The target is a type II toxin-antitoxin system RelE/ParE family toxin from Eubacteriales.

Target sequence: MAYSVIMLPAAEEDYREILRYLDRRFESPQAIRTLNQRLREALENLRETPRMYAFSTDEVLRQRGYHKFLIGNYVVLFQIDETNQVVEIYRIFHGSQNYAKYL

Starting antibody Fv, numbered sequentially along each chain: VH: EVKLVESGGGLVQPGGSLRLACATSGFNFKYFVMSWVRQPPGKALEWLGFIRAEYRGSTTEYSASVKGRFTISRDNSQSSLYLQMNTLRAEDSATYYCARYAEWLFWNLEYWGQGTLVTVSA VL: DIVMTQSPSSLAVSAGEKVTMNCKSSQSLLDKALQEYQLAWYQQKPGQSPKLLIYWADGRASGVPDRFTGSGSGTDFALTISSVQAEDLAVYYCKQSLNGITFGGGTKLEIK

Here is the predicted structure of the unmutated complex.
Amino acid sequence: MAYSVIMLPAAEEDYREILRYLDRRFESPQAIRTLNQRLREALENLRETPRMYAFSTDEVLRQRGYHKFLIGNYVVLFQIDETNQVVEIYRIFHGSQNYAKYL
Amino acid sequence: EVKLVESGGGLVQPGGSLRLACATSGFNFKYFVMSWVRQPPGKALEWLGFIRAEYRGSTTEYSASVKGRFTISRDNSQSSLYLQMNTLRAEDSATYYCARYAEWLFWNLEYWGQGTLVTVSA
Amino acid sequence: DIVMTQSPSSLAVSAGEKVTMNCKSSQSLLDKALQEYQLAWYQQKPGQSPKLLIYWADGRASGVPDRFTGSGSGTDFALTISSVQAEDLAVYYCKQSLNGITFGGGTKLEIK
Repeated sequence: MAYSVIMLPAAEEDYREILRYLDRRFESPQAIRTLNQRLREALENLRETPRMYAFSTDEVLRQRGYHKFLIGNYVVLFQIDETNQVVEIYRIFHGSQNYAKYL
Repeated sequence: EVKLVESGGGLVQPGGSLRLACATSGFNFKYFVMSWVRQPPGKALEWLGFIRAEYRGSTTEYSASVKGRFTISRDNSQSSLYLQMNTLRAEDSATYYCARYAEWLFWNLEYWGQGTLVTVSA
Repeated sequence: DIVMTQSPSSLAVSAGEKVTMNCKSSQSLLDKALQEYQLAWYQQKPGQSPKLLIYWADGRASGVPDRFTGSGSGTDFALTISSVQAEDLAVYYCKQSLNGITFGGGTKLEIK
């Protein structure tokens, strides 16, 4: 059973900003390519077994219906639409952010 | 299993019109970017355009070679992609493929149909 | 428009040999936001539709054997098959997706 995985516009912009930050701070294409690889691997896991990450959900975010996984120091927030078999990636934040306020 | 099946190809006279269809199954069609790509016999692949997913407004973009003559559309309730071809010319003779893009950030054509042949001749 | 040029147009080798085919673009294919090259390789076996082999210049698509390796940067890219198998008989296309989509003219690989 495979899910469709989509990245909502806000999450796409979050990720682009992260890549811009990594470029400015580290000036290393390898750091960006490593993050791209980790994200791709996670998206493949979401297609097959999206609930593998449900047990890592923050208590507050879990009550609001969010699941999460990590890529490096970044938290990827998503919801599972079981009716349509879709995983919707809502936002991506740095792990040090108080991101619950922005949801 | 992801499946893409093109239909509607055939023989048509220059100046004529033809509508191709691509029936899809095995994935949630409305969430995916789709393309048409053609290949004249014995020649290279030529990208024709794409149509964005429903949540992106189903907007289209076309190659210069077909812009103004070809229209890509989708029917998400039928999981079907269409190519309307108008003002056909001999150089439009080709096998026409529909293809599904990989998920976001990729812009790569991960799944392809078997193709449908269009022949434009007097 | 970005022009994609492949070379050679065709080649024939014996099974087990190493082959390299080249793809050049008229401008850099670096996507600065992604820090990836928007360059892919496709395989088309006789009578079949194309199949994605390589994405982002050097990323191997799912199910593609290890003998296929993409490389290159900027405007110069290559596909290498380390030990050619009989089933690798195909035309290989490079494709850019940085600005629109353009396929190269193809490299036909024959196996003796």

All structures and binding effects described here were inferred by computation, not observed in experiments.

The first design, VL Leu34→Phe in CDR-L1, was predicted to strengthen binding. Leucine had offered only a backbone hydrogen bond to target Asn36. Phenylalanine kept that bond and also lay against target Tyr15, Arg16 and Leu19, so its ring probably covered a helical surface that leucine had left bare. Elsewhere, VH Arg56 gained a hydrogen bond to the backbone of target Met7. This became the best design so far.

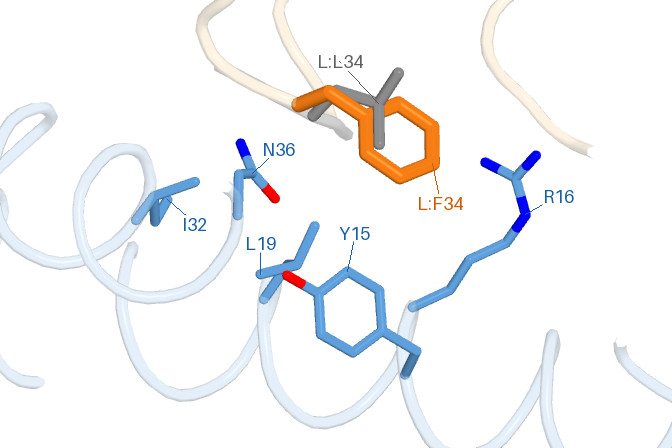
VL Leu34→Phe beside target Tyr15, Arg16, Leu19 and Asn36, with the old side chain gray, the new one orange and target residues blue. Dashes in these pictures mark polar contacts in a single prediction; some don't hold up in repeat predictions, and the text doesn't count them.

VH Asn28→Leu in CDR-H1 was predicted to be neutral. Asparagine had only grazed target Ser4, Asn84 and Val86. Leucine sat more firmly against Asn84 and Val86, but the added contact brought no evident benefit, and the mutation was not kept.

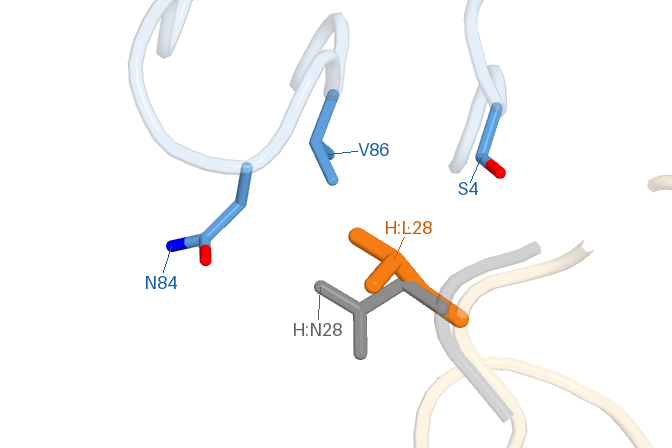
VH Asn28→Leu with target Ser4, Asn84 and Val86.

VL Glu36→Ala in CDR-L1 was inferior by the score and was dropped. Glutamate had hydrogen-bonded to target Asn36, whereas alanine, short and nonpolar, made no lasting contact. VL Tyr55 also lost its hydrogen bond to target Arg40, and the bond to the target Met7 backbone passed from VH Arg56 to VH Tyr55. The lost polar contacts were the likely cost.

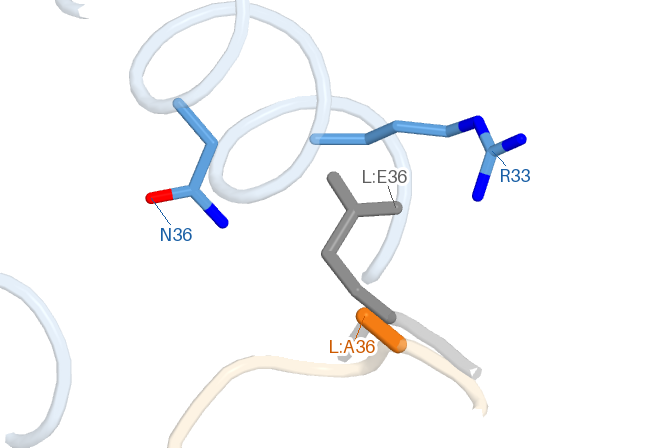
VL Glu36→Ala with target Arg33 and Asn36.

VH Tyr31→Ser in CDR-H1 was predicted to weaken binding. Tyrosine had spanned target Ile6 and Val86, both hydrophobic strand residues, while serine reached only Ile6. A large ring seemed necessary to cover both, and tyrosine stayed.

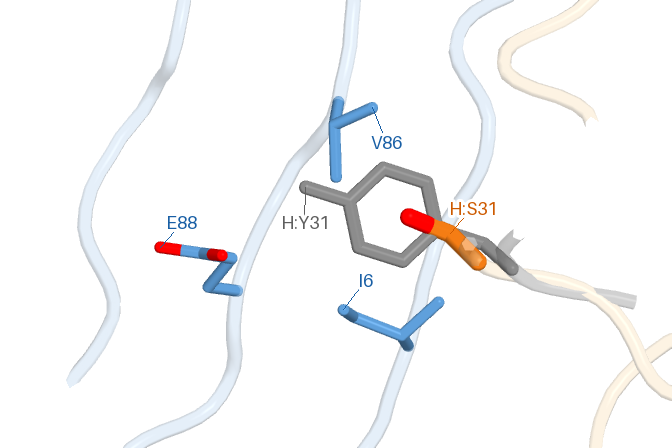
VH Tyr31→Ser with target Ile6, Val86 and Glu88.

The combination of VH Phe32→Arg in CDR-H1 with VH Tyr55→Glu and Arg56→Lys in CDR-H2 was predicted to be strongly deleterious and was discarded. Phe32 had rested on target Ser4, and Tyr55 on target Ile6, Leu8 and Pro9. Arg56 had touched target Pro9, bonded to the Met7 backbone and formed a salt bridge with Glu12. The variant could not be placed reliably on the target, so its contacts were unknown. Putting charges against a largely nonpolar stretch may have hurt, but no single mutation could be blamed.

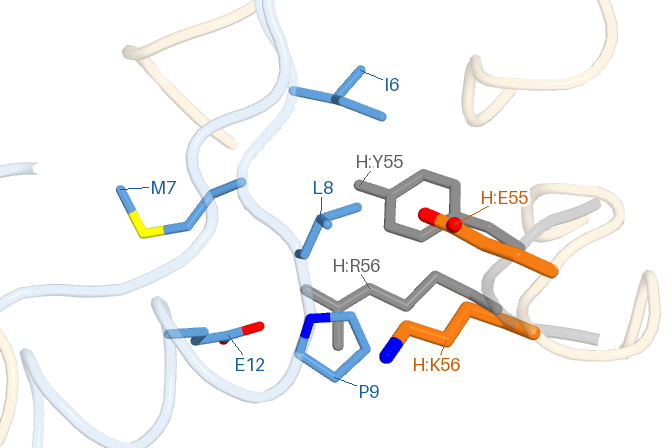
VH Arg56→Lys and Tyr55→Glu, laid onto the earlier design's pose, with target Ile6, Met7, Leu8, Pro9 and Glu12.

VH Asn28→Ala was predicted to be beneficial and gave the new best design so far. Like asparagine, alanine only brushed target Ser4, Asn84 and Val86, so its own contacts did not explain the gain. Farther away, VH Tyr55 gained a hydrogen bond to the target Met7 backbone and VH Trp104 met target Tyr15. The small side chain may have let the antibody settle differently.

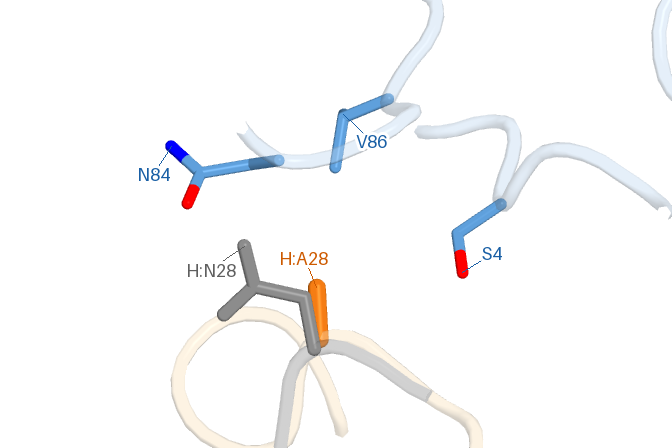
VH Asn28→Ala with target Ser4, Asn84 and Val86.

Pairing VH Tyr31→Leu with VH Glu110→Gln in CDR-H3 was predicted to weaken binding greatly. Leucine, like serine before it, held target Ile6 but lost Val86. Uncharged glutamine gave up the salt bridge to target Arg47 and scarcely reached it. Either loss could have mattered, and neither mutation was kept.

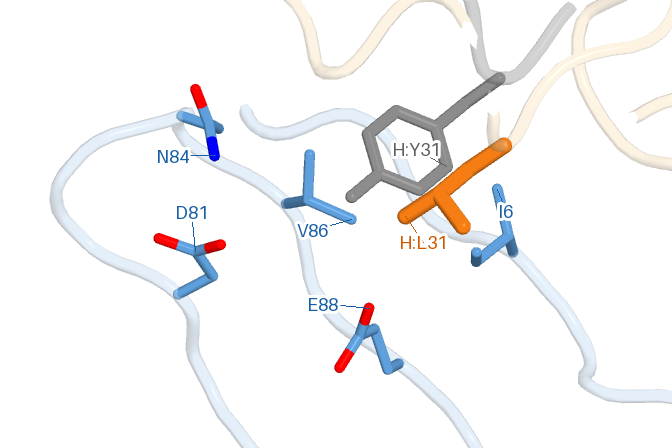
VH Tyr31→Leu with target Ile6, Val86 and Glu88.

VL Phe34→Lys was inferior by the score. The backbone hydrogen bond to target Asn36 survived, but the contacts with target Tyr15, Arg16 and Leu19 disappeared. As with leucine, a flexible chain apparently could not replace the flat ring, and a positive charge near Arg16 may have been unwelcome too. Phenylalanine remained.

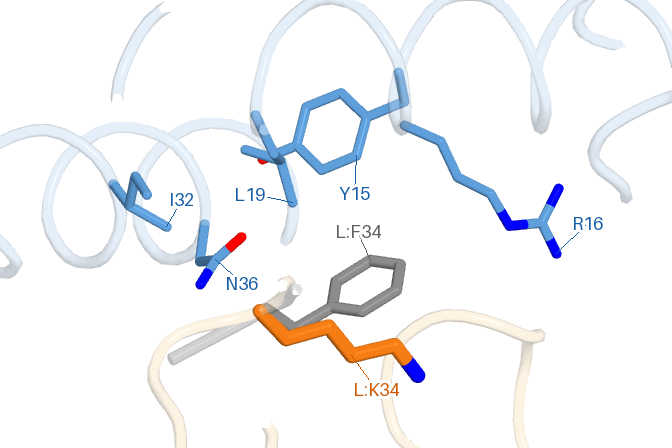
VL Phe34→Lys with target Tyr15, Arg16, Leu19 and Asn36.

Together, VH Tyr55→Pro, Arg56→Tyr and the CDR-H3 mutation Trp104→Tyr were superior by the score, and all were carried into the new best design so far. Proline gave up target Ile6 and the bond to the Met7 backbone, nestling against Leu8 and Pro9. Tyr56 retained arginine's contacts with the target Met7 backbone and Pro9, and replaced the Glu12 salt bridge with a hydrogen bond. Trp104 had contacted target Met7, Glu12, Tyr15, Leu39 and Leu43, yet Tyr104 only skimmed Met7.

Elsewhere, VH Tyr31 reached target Glu88 and VH Phe32 reached target Ile6. Target Arg47 lost its salt bridge with VH Glu110, but also a presumably repulsive neighbor in VH Arg100. With so much rearranged, the gain could not be assigned to one mutation.

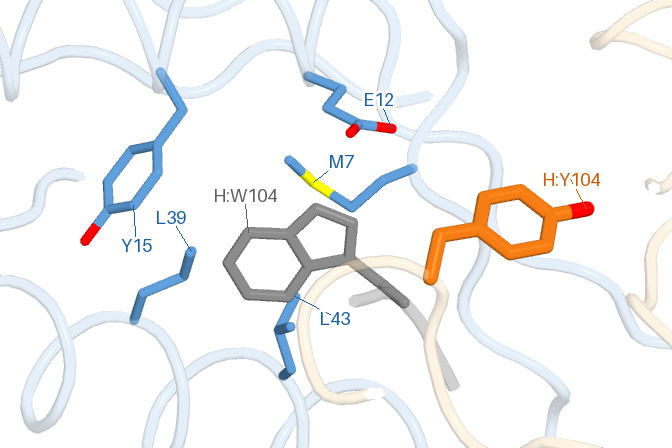
VH Trp104→Tyr with target Met7, Glu12, Tyr15, Leu39 and Leu43.

VH Phe106→Tyr in CDR-H3 plus VL Ile101→Phe in CDR-L3 left predicted binding about the same, and the pair was not adopted. Tyrosine leaned more fully on target Arg40 than phenylalanine had, while neither residue at VL 101 made sustained contact with the target.

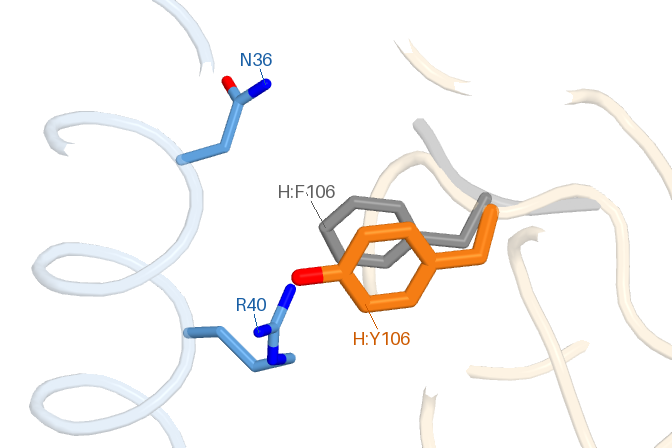
VH Phe106→Tyr with target Asn36 and Arg40.

VH Ala28→Asn with VL Phe34→Leu was far inferior by the score and was rejected. Leucine again lacked the contacts with target Tyr15, Arg16 and Leu19. Asparagine pressed closer to target Asn84 and Val86, while nearby VH Tyr31 lost target Glu88. The return of the salt bridge between VH Glu110 and target Arg47 did not compensate. Both mutations undid individually favorable changes, so both probably contributed.

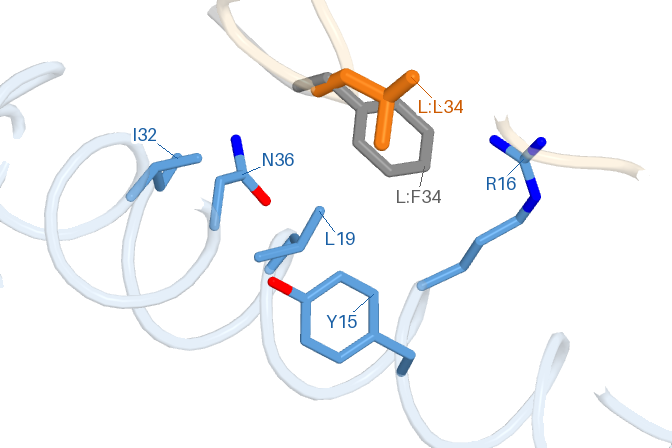
VL Phe34→Leu with target Tyr15, Arg16, Leu19 and Asn36.

VH Pro55→Val was predicted to be deleterious. Valine kept target Pro9 but lost Leu8, and VH Tyr56 lost its hydrogen bond to the target Met7 backbone, although VL Gln35 gained a backbone bond to target Arg33. Proline's rigid ring may have held CDR-H2 in a shape that suited Tyr56, and it was retained.

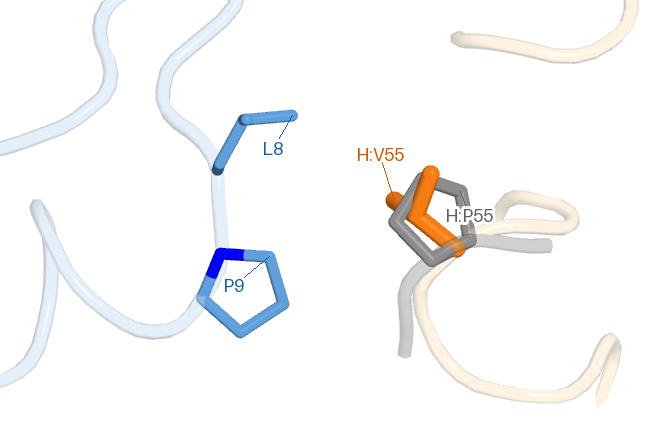
VH Pro55→Val with target Leu8 and Pro9.

Combining VH Ala28→Leu and VL Glu36→Gln was predicted to weaken binding sharply, so neither was kept. Leucine added contact with target Asn84 and Val86, but VH Tyr31 lost target Glu88 and VH Pro55 lost target Leu8. Glutamine still lay against target Arg33 but lacked the hydrogen bond to Asn36. Both changes echoed earlier results, in which alanine had done best at VH 28 and removing the VL 36 carboxylate had hurt, though their shares could not be separated.

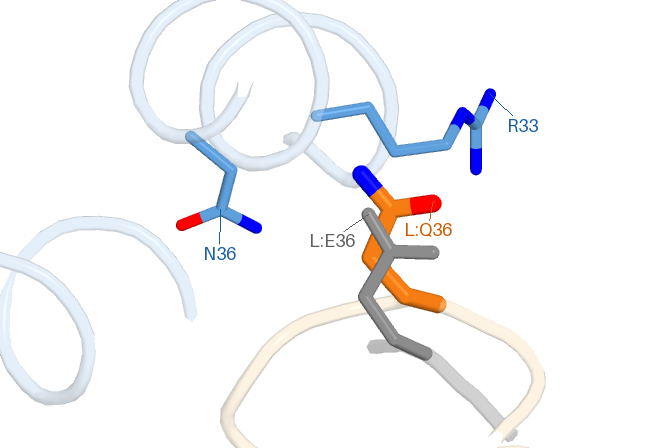
VL Glu36→Gln with target Arg33 and Asn36.

VH Tyr31→Gln with the framework mutation VL Tyr55→Trp was predicted to be strongly deleterious and was set aside. Glutamine preserved the contact with target Ile6 and the hydrogen bond to Glu88 but, like serine and leucine, missed Val86. Tryptophan rested on target Arg40 as tyrosine had.

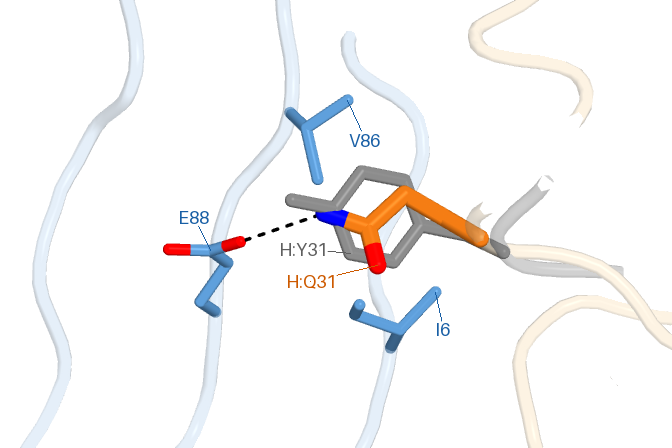
VH Tyr31→Gln with target Ile6, Val86 and Glu88.

On its own, VL Tyr55→Trp was predicted to be neutral and was not carried forward. Either ring could lie against target Arg40. This pointed to VH Tyr31→Gln as the main liability in the previous design, and suggested that a hydrogen bond to target Glu88 could not substitute for aromatic coverage.

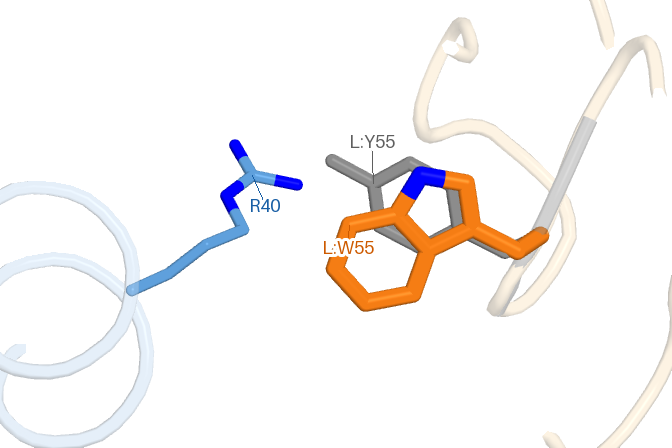
VL Tyr55→Trp with target Arg40.

VH Leu105→Phe in CDR-H3 with VL Ala33→Val in CDR-L1 was predicted to strengthen binding, and both were kept. Leucine had contacted target Glu12 and Tyr15, whereas phenylalanine met Met7, Tyr15 and Leu39, covering part of the surface once occupied by VH Trp104. Alanine had been at the edge of contact with target Arg16, Leu19 and Ile32, and valine settled against Arg16 and Leu19. VL Gln35 also gained a backbone hydrogen bond to target Arg33. Fuller hydrophobic packing was a plausible cause, though neither mutation was tried alone.

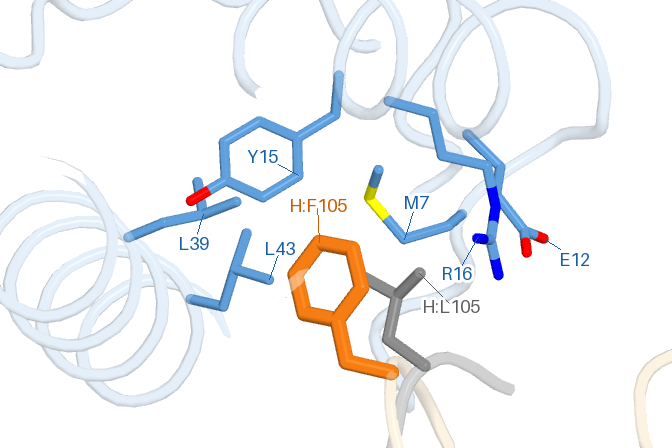
VH Leu105→Phe with target Met7, Glu12, Tyr15, Arg16, Leu39 and Leu43.

That design was the best overall, far superior to the start by the score and with a confidently predicted interface.

Final sequence: VH: EVKLVESGGGLVQPGGSLRLACATSGFAFKYFVMSWVRQPPGKALEWLGFIRAEPYGSTTEYSASVKGRFTISRDNSQSSLYLQMNTLRAEDSATYYCARYAEYFFWNLEYWGQGTLVTVSA VL: DIVMTQSPSSLAVSAGEKVTMNCKSSQSLLDKVFQEYQLAWYQQKPGQSPKLLIYWADGRASGVPDRFTGSGSGTDFALTISSVQAEDLAVYYCKQSLNGITFGGGTKLEIK

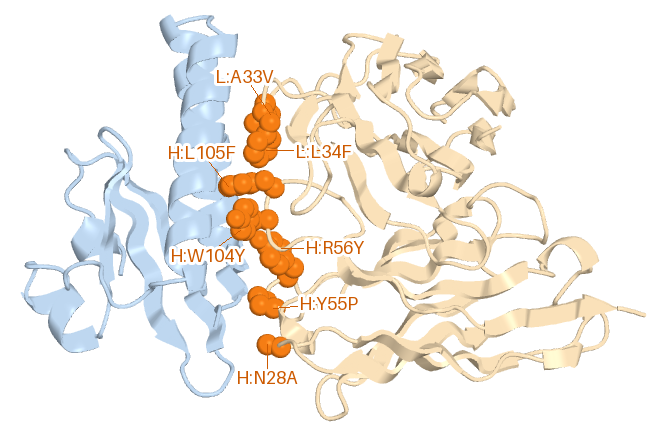
The whole final complex, with the target pale blue, the antibody pale orange and side chains that differ from the start as orange spheres.

For this target, the predictions favored nonpolar coverage of two surfaces. The helical face around target Tyr15, Arg16, Leu19 and Leu39, together with Met7, suited an aromatic ring at VL 34, joined by VH Phe105 and VL Val33, which were tested only as a pair. The strand surface at target Ile6, Val86 and Glu88 suited tyrosine at VH 31, with VH Phe32 alongside and a small residue at VH 28. In CDR-H2, proline at VH 55 fitted target Leu8 and Pro9, while VH Tyr56 bonded to the target Met7 backbone and Glu12.

Among polar contacts, the predictions favored glutamate at VL 36 for target Asn36. The best design also paired VH Glu103 with target Arg47 and VH Tyr104 with target Glu44, though neither contact was tested in isolation. They argued against nonaromatic residues at VH 31 or VL 34, larger side chains at VH 28, removing the VL 36 carboxylate, and charging VH 32 and 55 together. Larger rings near target Arg40 brought no predicted gain.